The target is the leucine-responsive regulatory protein, a bacterial transcription regulator. The site pairs a helical surface with the exposed edge of a neighboring β-strand.

Target sequence: MYNIDDFDMKILTLLQANGRLTNQELSELVGLSASQCSRRRISLEQAQLIRGYHARLAPEAVGLGLVGLIEVSLITHAQEQIDSFHQMLEEVDAVLDAYKTTGDADYLLKVAVADLPALSDFISQTLSQHKSVAHIKTAVVLNRIKENGLLPVAR

Starting minibinder, 76 residues long: STARARRRAREILPFFEALVADAQEKGIRQSLVVSGEDEEAARLLEEALRAGARNKGLNGRYRLSVDEHFNVTIDV

This is the structural model for those sequences.
Amino acid sequence: MYNIDDFDMKILTLLQANGRLTNQELSELVGLSASQCSRRRISLEQAQLIRGYHARLAPEAVGLGLVGLIEVSLITHAQEQIDSFHQMLEEVDAVLDAYKTTGDADYLLKVAVADLPALSDFISQTLSQHKSVAHIKTAVVLNRIKENGLLPVAR
Amino acid sequence: STARARRRAREILPFFEALVADAQEKGIRQSLVVSGEDEEAARLLEEALRAGARNKGLNGRYRLSVDEHFNVTIDV
């Protein structure tokens, strides 16, 4: 397990909120030299405590105006069919997130599509085509109250 | 309002029809959950969906229910 100190925790907190902070900006906020911030940042990245930096897009800017939350139940839990289903989920761009859950359904999917006709097409042409699928329960997201929440990092 | 519920039902109905057709073709169960803002909105939405489904000849191929949180569930 990687050992991090209070300075590292502060750097993680700041970079999670704004990944574009420079080493100079970090130094002013953290109270270390810019070179010290640079070395710590690189160390955190190499240890995979920082797993990357990404732009967060507005879905409507790319024509994805509708989010669905879909529960899926499979007919059988044979490993070959499970592996096939997982592979399909990984390959389909519309699927943003997929979780195997402990509830009544086997999986919870978050999907992004343009509109209701596109959601219908996704369900009928992709999801329900998979032979393992027994039940699909669809809910359409009306409002996005909070998304992409920051991990709470101890100070 | 009645007009808002009827508009939502008209937007949902083609999707509802497609789910009925898909479930029947593939022999799977489908469910669609649509949230009402309040009790009246959920009731009006349910009424509008039943009327639309009747006009499309879908009787006997679905079940509608409303829960305590005003979610309207269509089971196909």
């Amino acid at each position: 397990m990687y050992n991090i100190d209070d300075f590292d925790m502060k750097i993680l907190t700041l970079l999670q909120a704004n990944g574009r902070l420079t080493n100079q900006e970090l130094s002013e906020l953290v109270g270390l030299s810019a070179s010290q911030c640079s070395r710590r940042r690189i160390s955190l990245e190499q240890a995979q405590l920082i797993r990357g930096y990404h732009a967060r897009l507005a879905p409507e800017a790319v024509g994805l105006g509708l989010v669905g939350l879909i529960e899926v139940s499979l007919i059988t839990h044979a490993q070959e069919q499970i592996d096939s289903f997982h592979q399909m989920l990984e390959e389909v761009d519309a699927v943003l997130d997929a979780y195997k859950t402990t509830g009544d359904a086997d999986y919870l999917l978050k999907v992004a599509v343009a509109d209701l006709p596109a959601l219908s097409d996704f369900i009928s042409q992709t999801l329900s085509q998979h032979k393992s699928v027994a039940h699909i329960k669809t809910a359409v997201v009306l409002n996005r109250i909070k998304e992409n929440g920051l991990l709470p990092v101890a100070r | 309002s009645t007009a808002r519920a009827r508009r939502r039902a008209r937007e949902i109905l083609p999707f509802f029809e497609a789910l009925v057709a898909d479930a029947q073709e593939k022999g799977i169960r489908q469910s669609l959950v649509v949230s009402g803002e309040d009790e009246e909105a959920a009731r009006l939405l349910e009424e509008a969906l039943r009327a639309g489904a009747r006009n499309k000849g879908l009787n006997g191929r679905y079940r509608l229910s409303v829960d305590e949180h005003f979610n309207v569930t269509i089971d196909v």

All structures and outcomes here come from computation, not measurement.

The helical side of the site runs from Leu116 to Gln129, and the strand from Ala134 to Val140. Every residue numbered above 100 is the target's, and the rest are the binder's. In the starting design, the binder's first helix lies against the helical side. A loop carrying Ile28 leads into its first strand, where Arg29, Ser31 and Val33 form backbone hydrogen bonds with the target strand. Each trial mutates the best design so far, called the parent, and is compared with it.

## Trial 1: Gln30Phe

Gln30, on the binder's first strand, only grazes Ile123, His135 and Ile136. With phenylalanine there, the design ranks worse. The ring packs against Ile123 and Ile136, but Leu19 loses Ile123, and Asp22 moves its hydrogen bond from Ser128 to Ser124. These shifts may cost more than the ring gains in this parent.

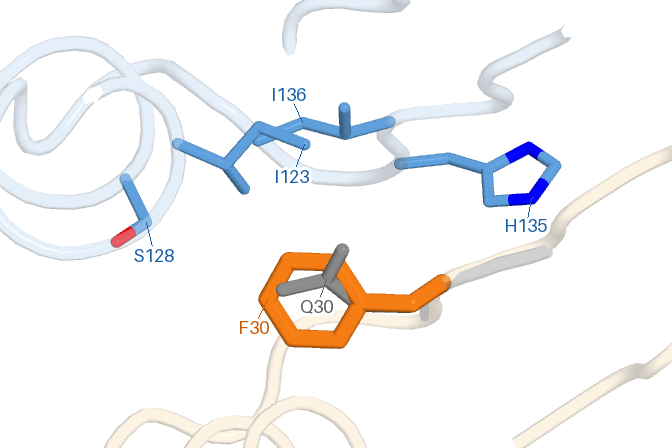
Gln30Phe, with the old side chain in gray, the new one in orange, and target residues Ile123, Ser128, His135 and Ile136 in blue. Here and below, any dashes link polar atoms that lie close in one sampled model; a bond that most other predictions lack is treated as absent in the text.

## Trial 2: Ile12Val

Ile12, in the first helix, has no consistent contact with the target. Valine is predicted to be tolerated, ranking about the same, and is not kept. It makes no lasting contact either, which probably explains the indifference.

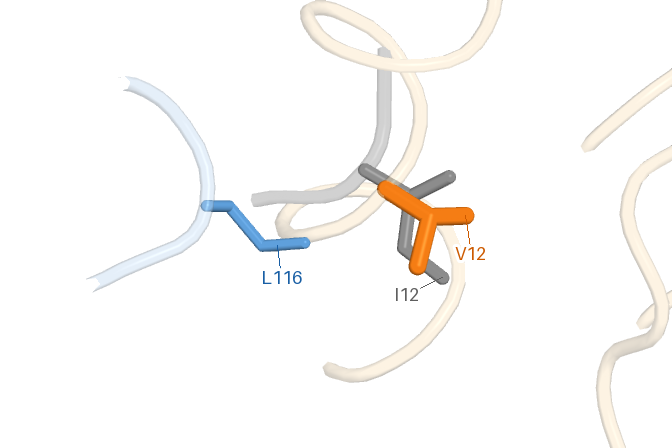
Ile12Val, shown with target Leu116.

## Trial 3: Ile12Tyr

The same unengaged isoleucine now becomes tyrosine. The calculation favors this mutation, and the variant becomes the parent. Tyr12 rests against Leu116, as does its neighbor Glu11, while Leu19 loses Ile123. The longer aromatic side chain seems to reach a hydrophobic surface that isoleucine and valine cannot cover.

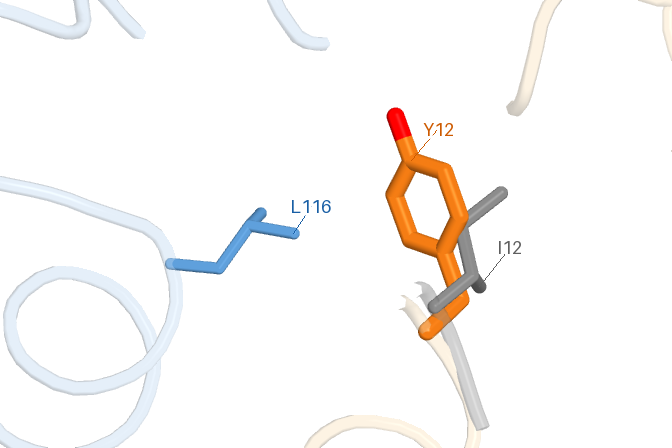
Ile12Tyr, shown with target Leu116.

## Trial 4: Ile28Thr/Gln30Ala

In the parent, loop residue Ile28 sits against Ser128 and Ala134, while Gln30 skims Ile123, His135 and Ile136. The double mutant ranks far worse. Thr28 contacts Ser128 and Ile136, Ala30 no longer reaches Ile123, and Glu11 loses Leu116. Two smaller side chains probably leave this region underfilled, though their effects cannot be separated.

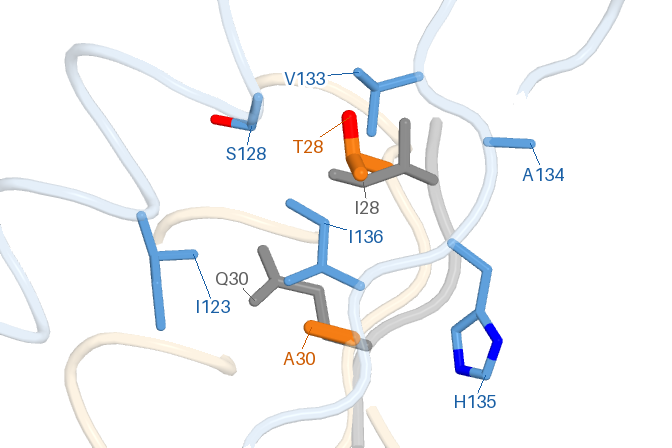
Ile28Thr/Gln30Ala with target Ile123, Ser128 and Val133 through Ile136.

## Trial 5: Tyr12Val/Ser31Ala

Tyr12 covers Leu116. On the strand, Ser31 hydrogen-bonds to His135, touches Lys137 and pairs with the backbone of Ile136 and Thr138. Replacing both is predicted to impair binding. Val12 hardly reaches Leu116, and Ala31 keeps the backbone pairing but lacks the hydroxyl for His135. Either loss could be responsible, and new packing by Phe15 on Thr138 and Leu19 on Ile123 apparently fails to compensate.

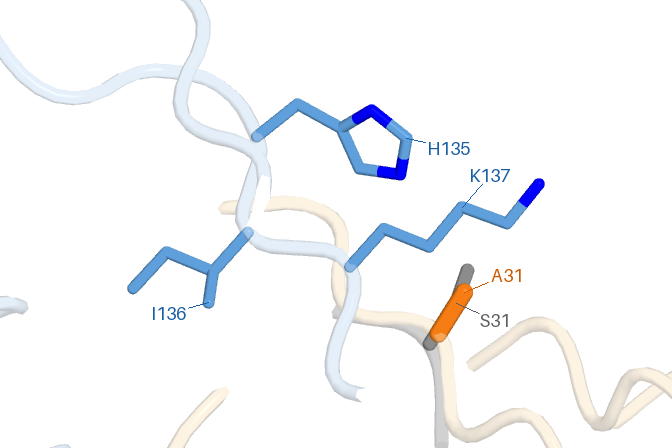
Ser31Ala with target His135, Ile136 and Lys137.

## Trial 6: Gln30Leu/Val33Glu

Gln30 makes only glancing contacts, whereas Val33 lies against Lys137 and pairs with the backbone of Thr138. The combination is disfavored. Yet Leu30 packs against Ile136, and Glu33 keeps valine's contacts while adding Ala139 and a salt bridge to Lys137. The contacts do not explain the result, although exposed salt bridges often recover little of the cost of stripping water from their charges.

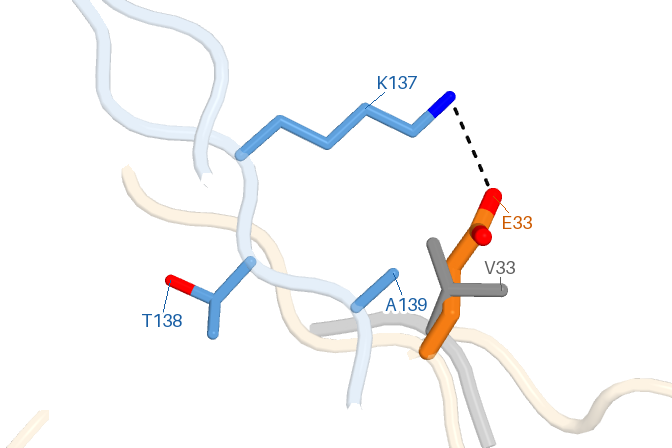
Val33Glu with target Lys137, Thr138 and Ala139.

## Trial 7: Gln30Phe

Gln30, still loosely placed by Ile123, His135 and Ile136, again becomes phenylalanine, now in a parent carrying Tyr12. This time the mutation ranks better and is kept. The ring packs against both isoleucines, Ile28 gains Val133, and Asp22 again switches from Ser128 to Ser124.

Only position 12 distinguishes this variant from that of trial 1, so a mutation's value can depend on a distant part of the sequence. Perhaps Tyr12 seats the helix in a way that suits the ring: this parent has already given up the contact between Leu19 and Ile123.

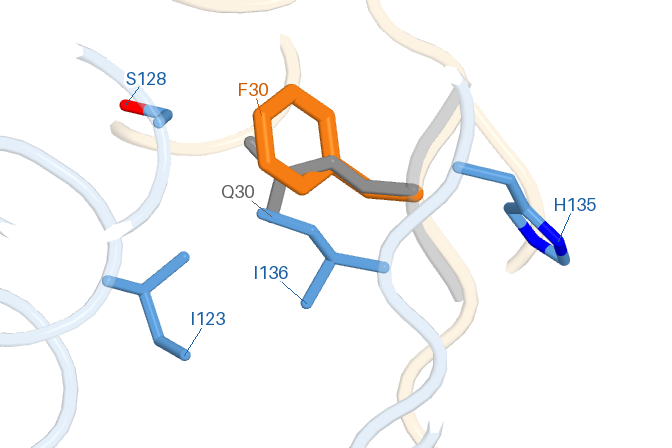
Gln30Phe with target Ile123, Ser128, His135 and Ile136.

## Trial 8: Val33His

Val33, which touches Lys137 and pairs with Thr138, now changes alone. Histidine is predicted to be damaging. It makes the same contacts, so the reason may lie in the strand itself, where β-branched valine supports an extended backbone especially well. That would also fit the glutamate result in trial 6.

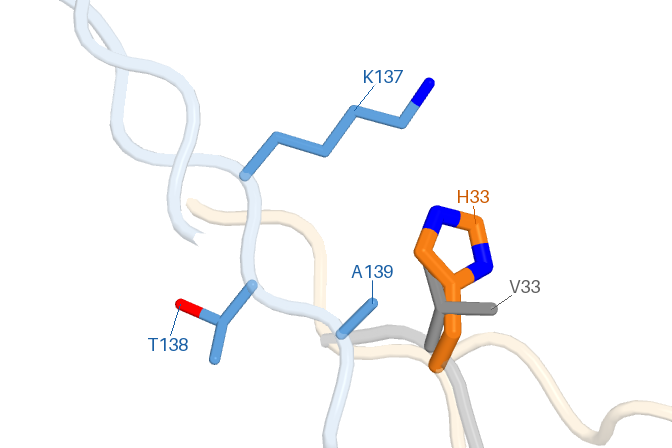
Val33His with target Lys137, Thr138 and Ala139.

## Trial 9: Arg29Tyr

Arg29 begins the binder's strand, pairing with the backbone of Ala134 and Ile136 and leaning on His135. The tyrosine variant ranks worse. All of these contacts survive, leaving no evident cause, though arginine's charge or flexibility may matter.

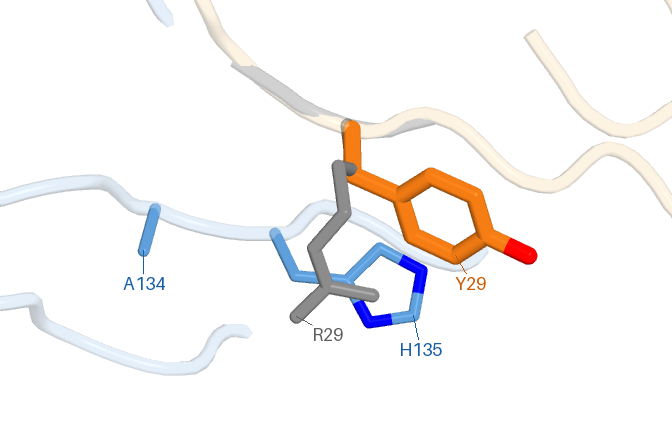
Arg29Tyr with target Ala134 and His135.

## Trial 10: Tyr12Asn

Asparagine replaces the helix tyrosine that lies against Leu116. The calculation strongly disfavors the change. The binder can no longer be placed reliably on the target, so no new contacts can be read. A short polar side chain presumably cannot cover Leu116, and asparagine is also a poor helix former, which may be why it is more disruptive than isoleucine or valine.

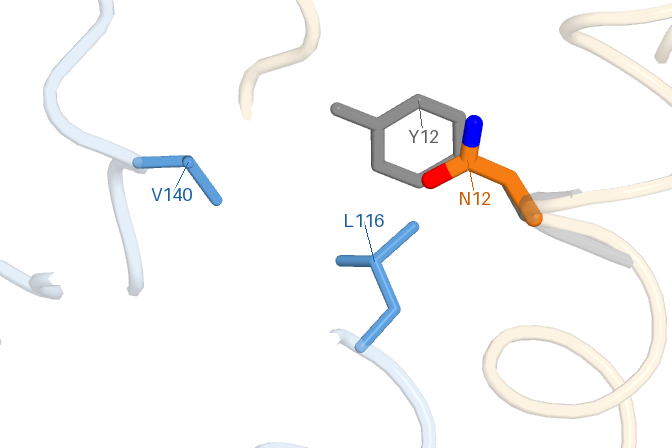
Tyr12Asn laid onto the parent's pose, with target Leu116 and Val140.

## Trial 11: Ala18Gln/Lys26Leu

Both positions are in the first helix. Ala18 just brushes Ser120, while Lys26 touches Ser128 and hydrogen-bonds to the backbone of Ser124. The pair is predicted to improve binding, and both mutations are carried forward. Gln18 packs against Ser124 and hydrogen-bonds to it, and Leu26 stays on Ser128 without lysine's hydrogen bond. Glutamine's reach may help, as may leucine's less flexible, nonpolar side chain, but neither is tested alone.

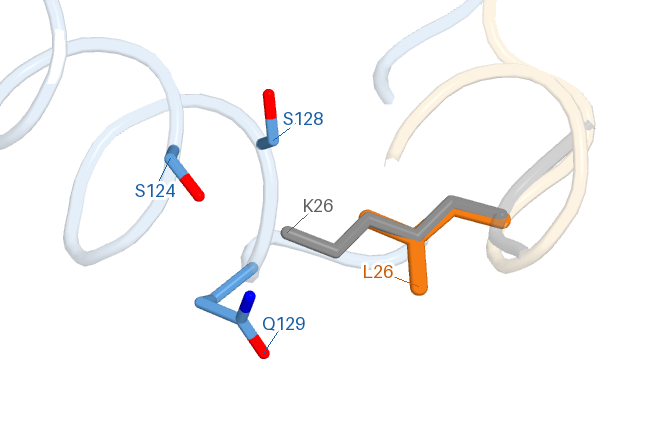
Lys26Leu with target Ser124, Ser128 and Gln129.

## Trial 12: Phe30Met

Phe30 spans Ile123 and Ile136, linking the two sides of the site. Methionine in its place is disfavored. It holds Ile136 but loses Ile123, while Val33 picks up Ala139. A slim, flexible chain probably fills this space less well than a broad ring.

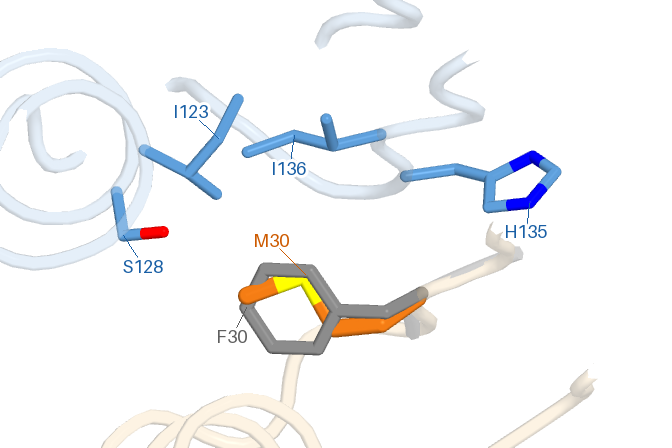
Phe30Met with target Ile123, Ser128, His135 and Ile136.

## Trial 13: Ile28Phe

Ile28 nestles among Ser128, Val133 and Ile136. Enlarging it to phenylalanine is predicted to be severely damaging. The ring leaves Val133 and reaches Ile123 and Ser124. Although Leu19 and Val33 gain contacts, packing is lost between Phe15 and Ile123, Gln18 and Ser124, and Leu26 and Ser128. The extra bulk appears to crowd the binder's own helix off its partners.

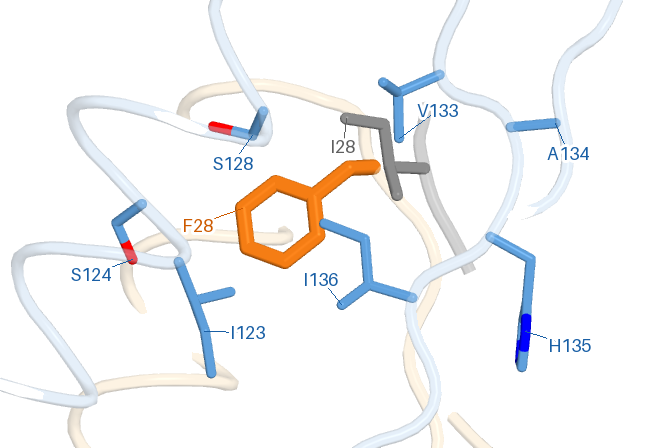
Ile28Phe with target Ile123, Ser124, Ser128 and Val133 through Ile136.

## Trial 14: Asp22Val

From the first helix, Asp22 touches Ser124 and hydrogen-bonds to it. Valine ranks worse. It preserves the packing, but its side chain cannot form the hydrogen bond, a likely reason for the drop.

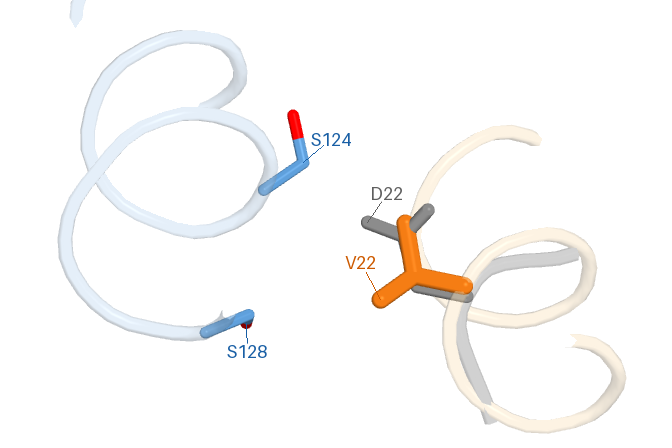
Asp22Val with target Ser124 and Ser128.

## Trial 15: Glu11Ala/Phe30Asn

Glu11 has only a marginal contact with Leu116 in this parent, while Phe30 sits against Ile123 and Ile136. Together the mutations are predicted to impair binding. Ala11 remains peripheral, and Asn30 merely skims Ile123, Ser128, His135 and Ile136. Lost hydrophobic packing at position 30 would agree with trial 12, but Glu11Ala may also contribute.

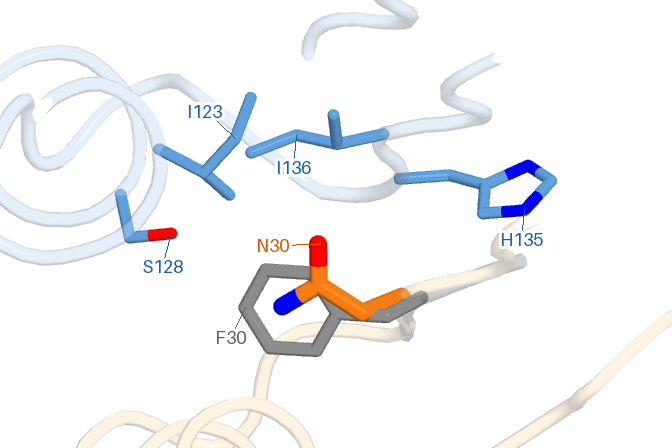
Phe30Asn with target Ile123, Ser128, His135 and Ile136.

## Trial 16: Arg29Asn

Arg29, lying along His135 and paired with Ala134 and Ile136, is shortened to asparagine. The calculation disfavors it. As with tyrosine, the contacts are unchanged and offer no explanation. Both replacements remove a long, positively charged side chain, which may be what this position prefers.

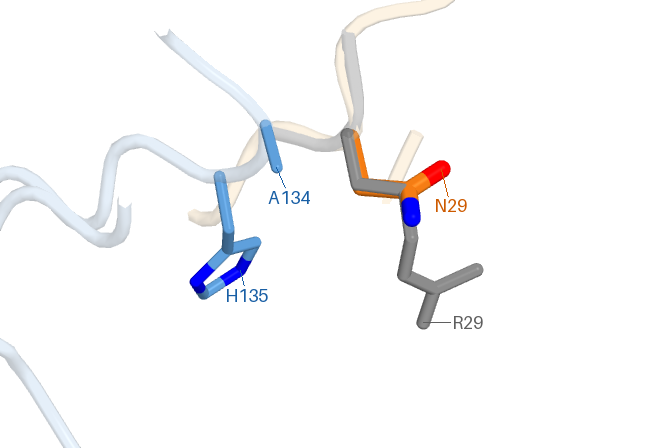
Arg29Asn with target Ala134 and His135.

## Trial 17: Asp22Asn

Asp22, hydrogen-bonded to Ser124, becomes its neutral counterpart. This variant ranks worse. Asn22 still touches Ser124 but, like valine, makes no hydrogen bond to it. Because the shape hardly changes, the result suggests that the carboxylate matters, probably as a stronger acceptor for the serine hydroxyl.

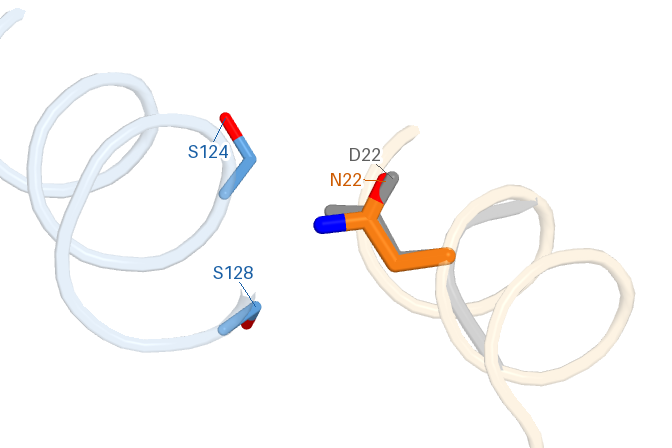
Asp22Asn with target Ser124 and Ser128.

## Trial 18: Ser35Asp

Ser35, farther along the binder's strand, touches Leu142 in a target loop. Aspartate is predicted to be tolerated, with no clear gain, so the parent stays. Asp35 keeps the same contact, suggesting that this edge of the interface accepts either small polar residue.

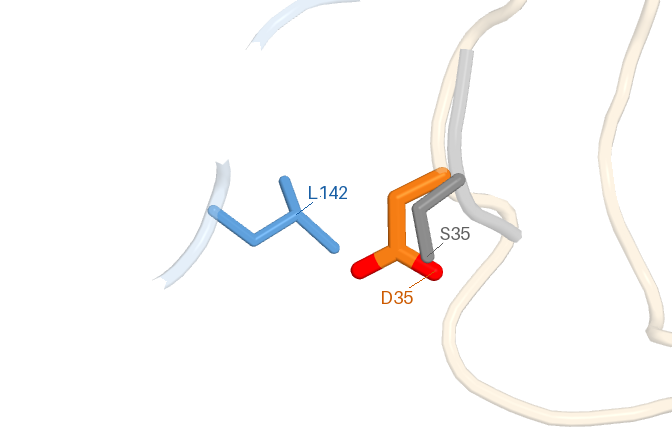
Ser35Asp with target Leu142.

## The resulting design

The best design is the one from trial 11. It carries Ile12Tyr/Ala18Gln/Lys26Leu/Gln30Phe, ranks far better than the start and has a confidently predicted interface.

Final sequence: STARARRRAREYLPFFEQLVADAQELGIRFSLVVSGEDEEAARLLEEALRAGARNKGLNGRYRLSVDEHFNVTIDV

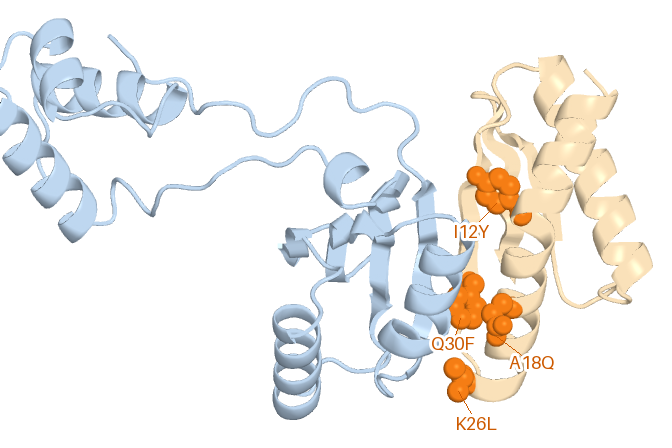
The whole final complex, with the target in pale blue, the binder in pale orange and the side chains that differ from the start as orange spheres.

## What this target wants from a binder

The predictions favor a binder strand paired with the backbone of Ala134, Ile136 and Thr138. Side chains matter even when that pairing holds: arginine is preferred at binder position 29 and valine at 33, while serine at 31 offers a hydrogen bond to His135. Position 35 accepts serine or aspartate.

On the hydrophobic surfaces, they favor tyrosine at 12 to reach Leu116 and, once that is present, phenylalanine at 30 to bridge Ile123 and Ile136. Phe15, never varied, packs against Leu119, Ser120 and Ile123. Position 28 appears to need a medium-sized hydrophobic residue such as isoleucine. Around Ser124 the preference is for hydrogen bonding, from aspartate at 22 and from glutamine at 18, the latter supported only together with leucine at 26.

The calculations argue against asparagine at 12, aromatic bulk at 28, giving up the ring at 30 once Tyr12 is in place, and removing the charge at 22 or 29. Added contacts alone are a poor guide, especially when a new side chain gains them at its neighbors' expense.